Side-chain edits in a minibinder against a NADAR domain

The surface covered by the binder consisted of a largely nonpolar helix face, the loop leading into it, and adjoining patches from another helix and nearby loops. It belonged to the target, a NADAR domain-containing protein from unclassified Caudoviricetes. All structures and binding effects described here were predicted by computation, and none was measured experimentally.

Target sequence: MSELPVIDSFSGPNRFLSNFWPCKKGVKYEGRTYRSSEHAYVAAKTLDEKLREEVVELVTPRDVKAFGRTITLREDWEQVKFGEMRKIVHAKFEVDLALIYALLSTNGHLLVEGNTWHDNIWGNCTCARCANVLGHNALGVILMETRLNLLAEGRRI

Starting binder, 63 residues: FQEAVNKFIGILAKGWSDNKWNVDRYRKIFEKEAKLAKEEGLTEQEFYDQLASTVEAIFKHLR

Predicted structure:
């Protein structure tokens, strides 16, 4: 009987999977260390080094998301955004043992960023309007790849 | 093992034809899982069933 377990909300005990999670060891991205993966993701939307420095100084992911709405996207953003997110999420789970162990503890689970705000690119929206839209769940896929890479590294040691 | 990966990636590619990047990530994942499955001694059928279960869960939870 196929009973693959699923984590379909990045909340409660699974909130560490969220891009809004405050990363105590930071998230290294292209020469700077950001407070969360949301900070790094917003910084990645621009090539302007001064704007990236401003993002480092923003305290909350909510503030950085608001800042991100004001910046002009780099010309190639739609071509690179998935790759940049992948690098950012990998870095989030690179040095912080608490985050690494938490991610590994989800082994065997399908990871789905469930939401009700119509994001079917990074997650899967469960609202009635999105019932016929396939969620891409790209953040979940990246997290599962990161988890698998960490697992494989542990087997080599 | 690669035959199972190719089959199930083909299925995913039809479902997400507009996100080739995402499908490629699944391929990388499945290929690494195949390597680990060989090291653990899974049979080809056991690995096939593992992928089938995964892909079934993906379509069940992302529709």
């Amino acid at each position: 009987m196929s009973e693959l377990p699923v984590i379909d909300s990045f909340s409660g005990p699974n909130r560490f999977l969220s891009n809004f999670w405050p990363c105590k060891k930071g998230v290294k991205y292209e020469g700077r260390t950001y407070r969360s993966s949301e900070h790094a993701y917003v910084a990645a939307k621009t090539l302007d080094e001064k704007l990236r420095e401003e993002v480092v100084e923003l305290v909350t992911p909510r503030d950085v998301k608001a800042f991100g709405r004001t910046i002009t996207l780099r010309e190639d953003w739609e071509q690179v955004k998935f790759g940049e997110m992948r690098k950012i999420v990998h870095a989030k789970f690179e040095v912080d043992l608490a985050l690494i162990y938490a991610l590994l503890s989800t082994n065997g689970h399908l990871l789905v960023e469930g939401n009700t705000w119509h994001d079917n690119i990074w997650g899967n929206c469960t609202c009635a309007r999105c019932a016929n839209v396939l969620g891409h769940n790209a953040l979940g896929v990246i997290l599962m790849e990161t988890r698998l890479n960490l697992l494989a590294e542990g087997r080599r040691i | 093992f690669q035959e199972a990966v190719n089959k199930f990636i083909g299925i995913l590619a039809k479902g997400w034809s507009d996100n080739k990047w995402n499908v490629d990530r699944y391929r990388k994942i499945f290929e690494k899982e195949a390597k680990l499955a060989k090291e653990e001694g899974l049979t080809e059928q056991e690995f096939y069933d593992q992928l089938a279960s995964t892909v079934e869960a993906i379509f069940k939870h992302l529709r």

The binder's second helix ran along target Val141, Glu145 and Leu148 toward Arg155, with binder Trp21 resting on the neighbouring target helix. In the preceding binder loop, Trp16, Asp18 and Asn19 gathered around target His136. Near the binder's C terminus, Ile58, His61 and Leu62 covered a patch including target Val6, Leu110 and Val112.

Each trial edited the parent sequence, meaning the best binder so far. Edits were carried forward only where stated.

Trial 1. Asn19Tyr + Glu40Trp was predicted to be strongly deleterious. In the parent sequence, loop residue Asn19 hydrogen-bonded to target His136, and Glu40 in the second helix formed a salt bridge with target Arg155. The variant could not be placed reliably. Bulky aromatics may have disrupted either polar pairing, but their effects could not be separated.

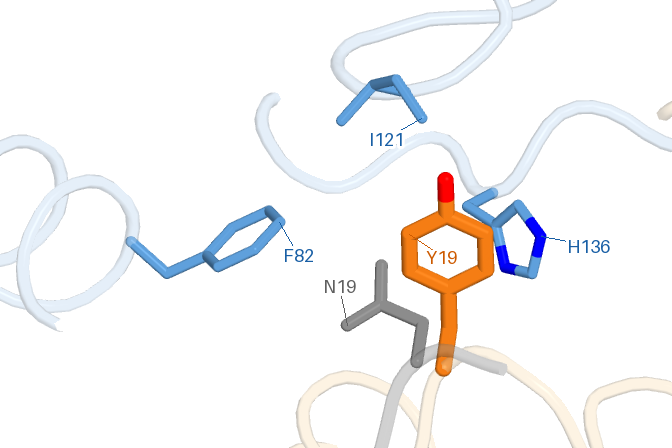
Asn19Tyr near target Phe82, Ile121 and His136, with the old side chain gray, the new one orange and target residues blue. The close-ups each come from a single predicted structure, whose polar contacts are dashed; the text follows the consensus of the predictions, so the two can differ.

Trial 2. With Leu36Ile + Leu62Phe, computed binding went down sharply. Binder Leu36 had rested against target Arg155, which isoleucine only grazed. In the binder's tail, Phe62 kept leucine's packing partners and added target Leu134, but lost the backbone hydrogen bond to target Gly135. The larger ring may have displaced the backbone, although either edit could have been responsible for the decline.

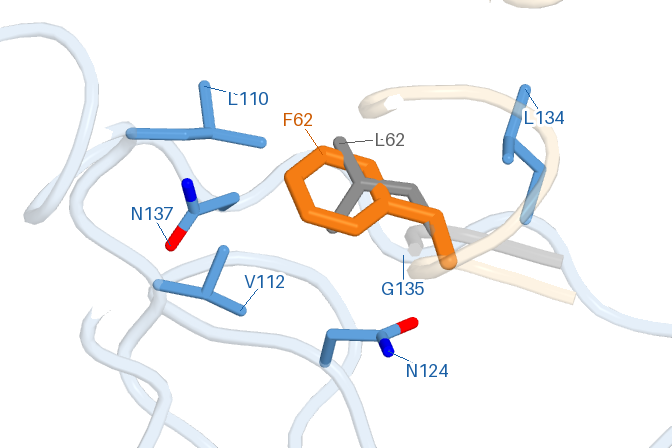
Leu62Phe among target Val112, Asn124, Leu134, Gly135 and Asn137.

Trial 3. Arg25Gln greatly reduced predicted binding. Arg25, in the binder's second helix, had lain against target Val141 and formed a salt bridge with target Glu145, while sitting close to the like charge of target Arg86. No dependable binding arrangement emerged for the variant. Glutamine presumably gave up the salt bridge without supplying enough in return.

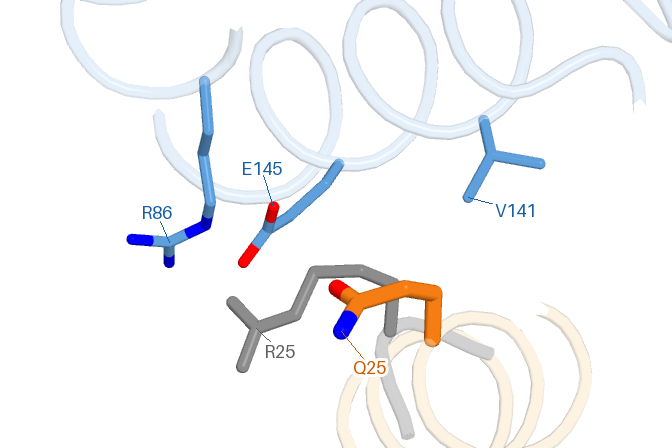
Arg25Gln beside target Arg86, Val141 and Glu145.

Trial 4. Arg25Leu was predicted to be beneficial and entered the parent sequence. Leucine also gave up the salt bridge, but packed against target Val141, Ile142 and Glu145. Since glutamine had removed the same charge, nonpolar packing was a likelier explanation than relief of repulsion alone. Binder Lys28 now lay near the like-charged target Arg86.

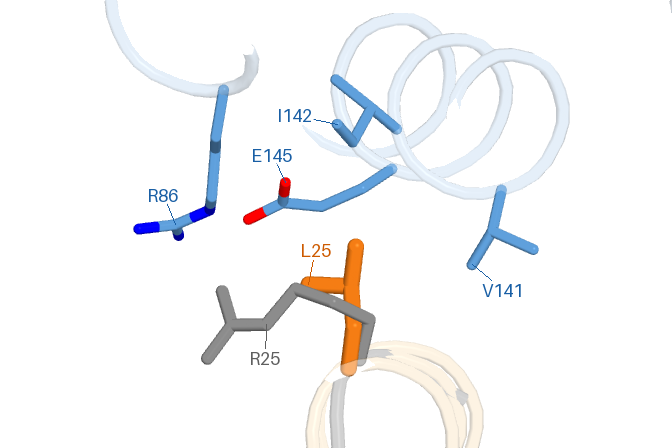
Arg25Leu with target Arg86, Val141, Ile142 and Glu145.

Trial 5. Computed binding went up with Lys32Leu + Leu36Phe, and both edits to the second helix were kept. Leu32 remained against target Leu148 but lost lysine's hydrogen bond to target Asn149. Where Leu36 had only skimmed the surface, Phe36 covered target Leu148, Leu151, Ala152 and Arg155. Binder Glu39 also gained a salt bridge to that arginine. Fuller nonpolar coverage plausibly helped, though neither edit was tested alone.

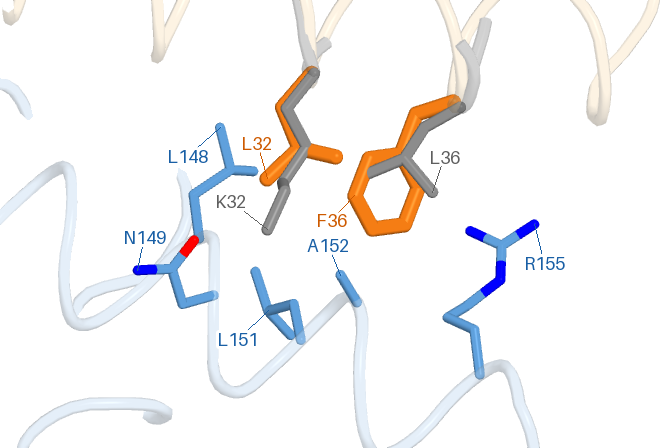
Lys32Leu + Leu36Phe along target Leu148, Asn149, Leu151, Ala152 and Arg155.

Trial 6. Arg63Phe scored far below the parent sequence in predicted binding. The binder's last residue lay against target Leu134 both before and after the edit, while binder Trp21 lost contact with target Gly83. These small differences did not explain so large a drop.

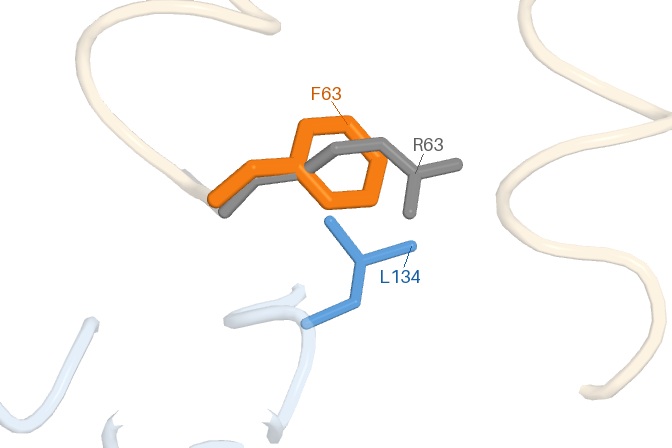
Arg63Phe next to target Leu134.

Trial 7. Asp18Lys was predicted to destabilize the complex severely. The aspartate in the binder loop had hydrogen-bonded to target His136, whereas lysine found no lasting partner. Binder His61 also lost contact with target Leu110. A short, negative hydrogen-bond acceptor probably suited the target histidine better than a long, positive side chain.

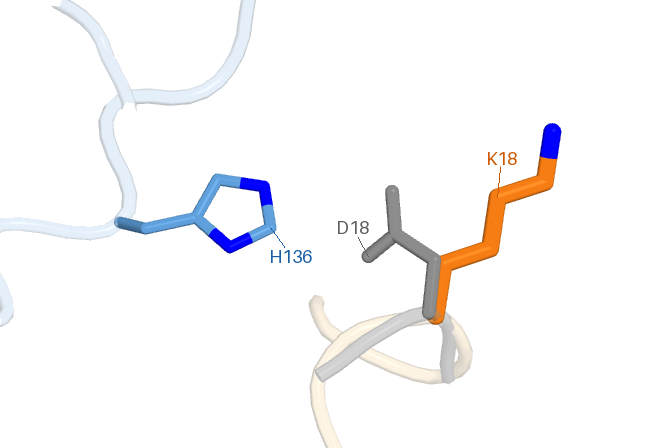
Asp18Lys beside target His136.

Trial 8. Predicted binding was reduced by Trp16Tyr + Lys28Asn. Tyr16 preserved tryptophan's contacts with target Leu134, Gly135 and His136, including the hydrogen bond to the glycine backbone. In the second helix, Asn28 removed a positive charge near target Arg86 but lost lysine's salt bridge to target Glu145. Either the smaller ring or the missing ion pair could have accounted for the decline.

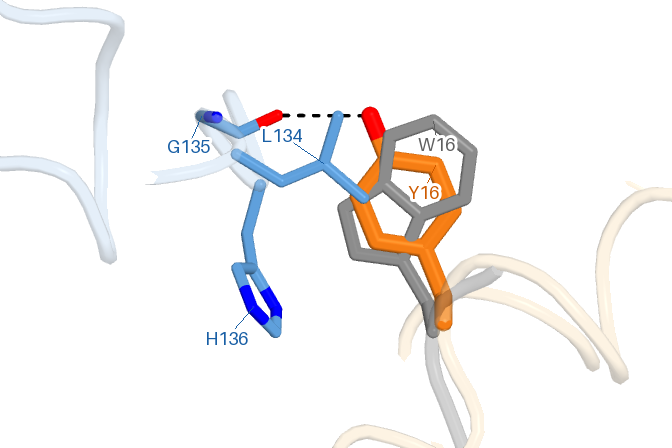
Trp16Tyr against target Leu134, Gly135 and His136.

Trial 9. Asn22His was predicted to be highly deleterious. Asn22, early in the binder's second helix, had touched target Ala138 and hydrogen-bonded to the backbone of target His136. Histidine contacted both residues and target Phe82 but lacked that bond, and binder Asp18 and Asn19 lost their own bonds to target His136. The rigid, polar ring apparently unsettled the neighbouring loop.

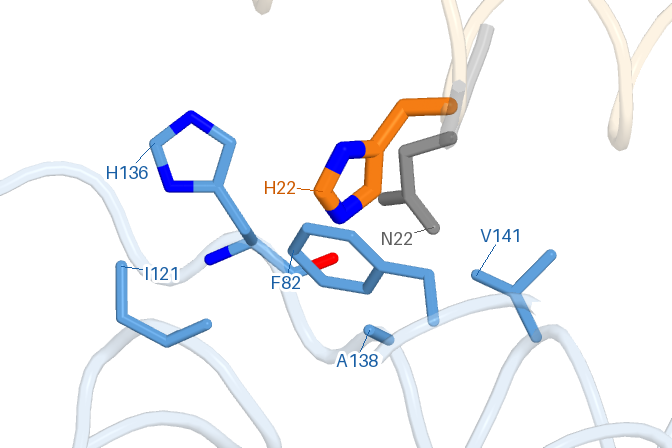
Asn22His among target Phe82, His136, Ala138 and Val141.

Trial 10. Trp21Ile sent computed binding steeply down. From the start of the binder's second helix, tryptophan had spanned target Phe82, Gly83, Arg86 and Ile142, of which isoleucine reached only Phe82. Nonpolar character alone seemed insufficient where a broad ring had bridged two target helices.

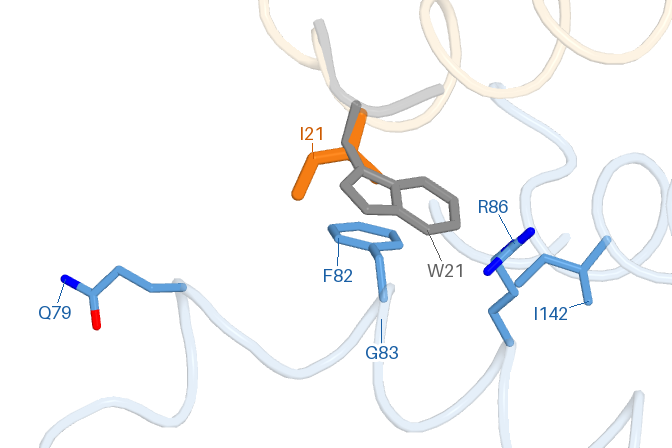
Trp21Ile with target Phe82, Gly83, Arg86 and Ile142.

Trial 11. For Trp16Tyr + Phe36Met, predicted binding was greatly reduced. Binder Trp16 had lain along the target's His136 loop and binder Phe36 on the patch around target Leu151, but the variant's position was too uncertain to assign contacts. Trp16Tyr had also appeared in the milder loss of trial 8, which hinted at a cost for flexible methionine without isolating it.

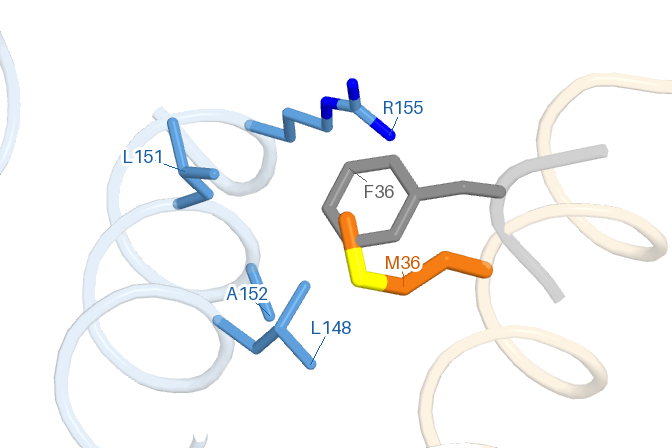
Phe36Met near target Leu148, Leu151, Ala152 and Arg155.

Trial 12. Glu39Lys + Glu40Leu was predicted to destabilize the complex strongly. Both glutamates, at the end of the binder's second helix, had formed salt bridges with target Arg155. Lys39 merely brushed target Arg156, and Leu40 made no persistent contact. The loss of charge complementarity was a likely cause, with each edit's share unknown.

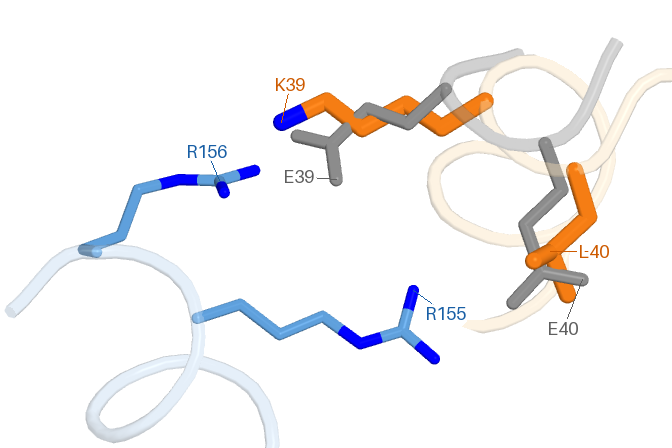
Glu39Lys + Glu40Leu beside target Arg155 and Arg156.

Trial 13. In computed binding, Asn19Gln + Glu33Arg scored far below the parent sequence. Gln19 still touched target His136 but lacked asparagine's hydrogen bond, and Arg33 in the second helix kept little of glutamate's contact with target Leu148. The binder shifted, and its Asp18 and Trp21 lost contacts too. Either the longer amide or the charge reversal might have driven the movement.

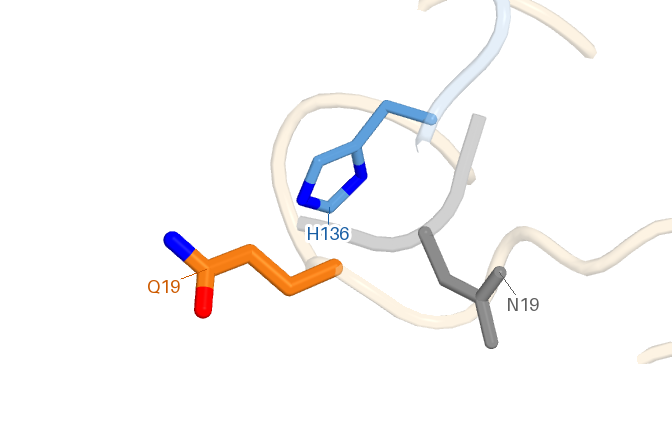
Asn19Gln near target His136, with the old binder laid onto the new pose.

Trial 14. Asn22Ile + Glu40Ile was predicted to be deleterious. Ile22 retained contact with target Ala138 but gained no new partner to replace the hydrogen bond to the backbone of target His136. Ile40 gave up the salt bridge to target Arg155. Either uncompensated loss could have mattered.

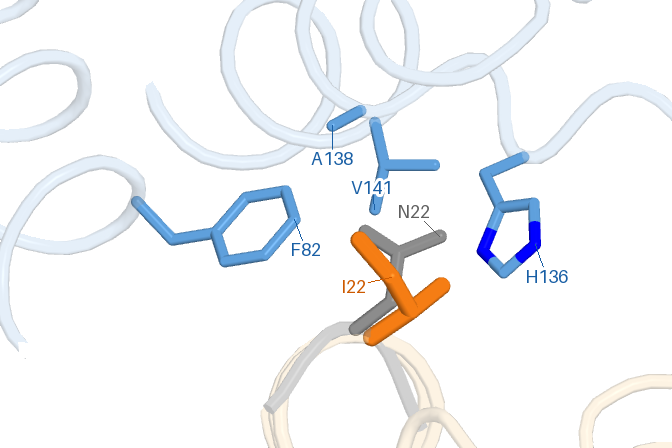
Asn22Ile among target Phe82, His136, Ala138 and Val141.

Trial 15. Computed binding went far down with Ile58Arg. Ile58, in the binder's third helix, had rested on target Leu110, and the variant yielded no trustworthy model of the complex. A long, charged side chain was probably hard to accommodate on this nonpolar patch.

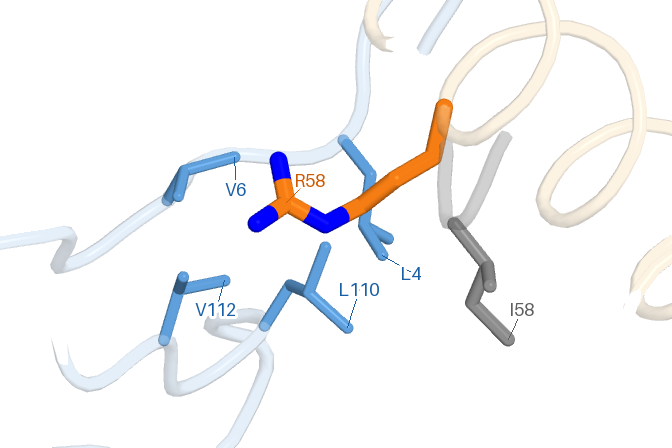
Ile58Arg near target Leu4, Val6, Leu110 and Val112, with the variant laid onto the earlier design's pose.

Trial 16. Trp21Ala severely reduced predicted binding. The edit removed the ring that had covered target Phe82, Gly83, Arg86 and Ile142, and the binder could no longer be positioned with confidence. Together with Trp21Ile, this suggested that the tryptophan served as an anchor.

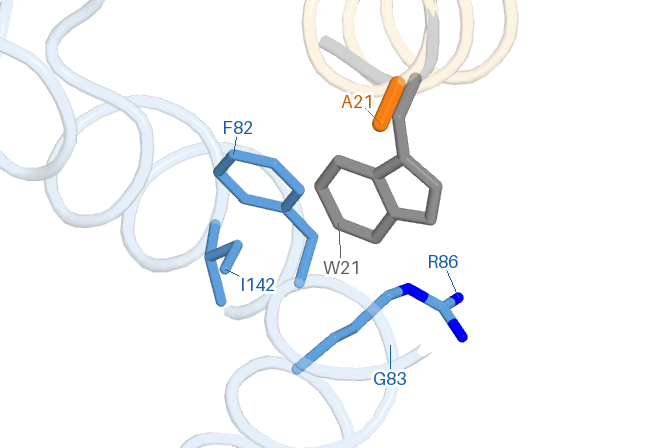
Trp21Ala with target Phe82, Gly83, Arg86 and Ile142, the variant superimposed on the earlier design's pose.

Trial 17. Asn22Leu was predicted to stabilize the complex and joined the parent sequence. Leucine traded asparagine's hydrogen bond for packing across target His136, Ala138 and Val141, while binder Asn19 gained contact with target Phe82. Neither histidine nor isoleucine had packed against target Val141. Shape therefore seemed important: leucine branches farther from the backbone than isoleucine and may have fitted better, although the isoleucine trial had included a second edit.

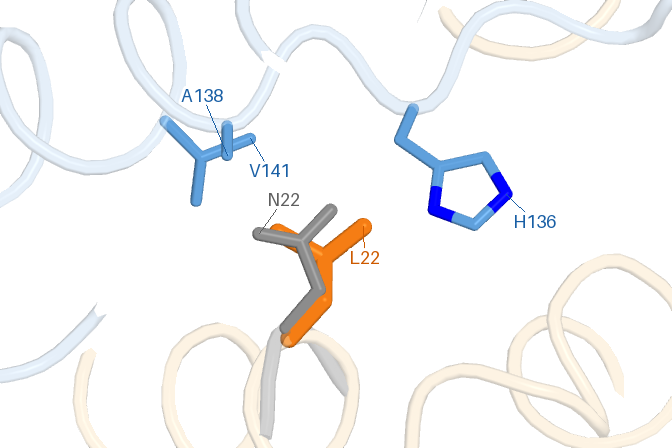
Asn22Leu beside target His136, Ala138 and Val141.

Trial 18. Leu62Asn was predicted to be strongly deleterious. Leucine in the binder's tail had nestled against target Val112, Asn124 and Asn137, with its backbone hydrogen-bonded to that of target Gly135. Asparagine held none of these contacts, and binder His61 parted from target Leu110. The nonpolar side chain had probably kept the tail seated.

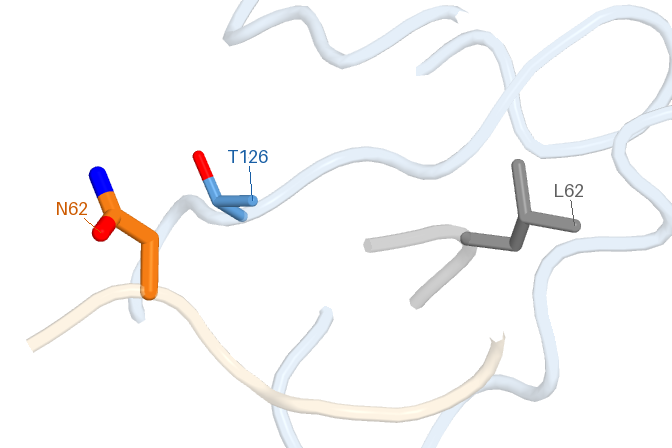
Leu62Asn near target Thr126, with the old binder superimposed on the new pose.

The best design overall carried Asn22Leu + Arg25Leu + Lys32Leu + Leu36Phe. It scored far above the starting binder in predicted binding, and its interface was modelled with confidence.

Final binder: FQEAVNKFIGILAKGWSDNKWLVDLYRKIFELEAKFAKEEGLTEQEFYDQLASTVEAIFKHLR

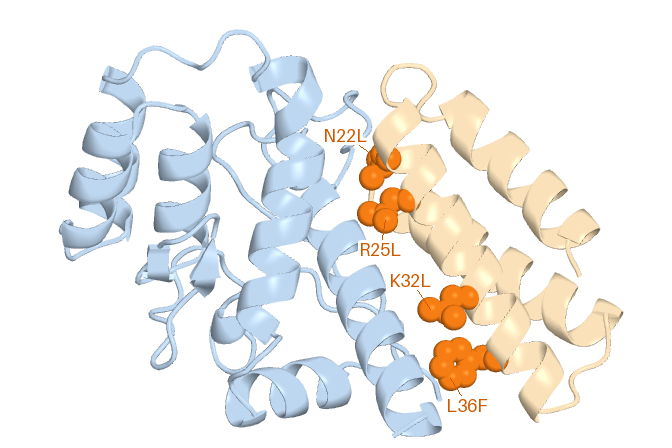
The whole final complex, with the target pale blue, the binder pale orange and side chains that differ from the start as orange spheres.

The predictions favored a binder whose second helix presented a well-fitted nonpolar face. Tryptophan at binder position 21 bridged target Phe82 and Ile142, and leucines at binder positions 22 and 25 met around target Val141. Binder Leu32 and Phe36, supported only as a pair, covered the region around target Leu148 and Ala152. Near the binder's C terminus, the preferred residues were nonpolar Ile58 and Leu62 and, for unclear reasons, Arg63.

Around this core, the predictions favored keeping binder Trp16, Asp18 and Asn19 beside the target's His136 loop, although the aspartate's hydrogen bond was not among the final contacts. They also favored glutamates at binder positions 39 and 40, opposite target Arg155. The evidence for binder positions 16, 19, 39 and 40 came only from paired edits. The changes most clearly to avoid in the binder were smaller aliphatic residues at 21, histidine at 22, glutamine at 25, positive charge at 18 or 58, asparagine at 62 and phenylalanine at 63.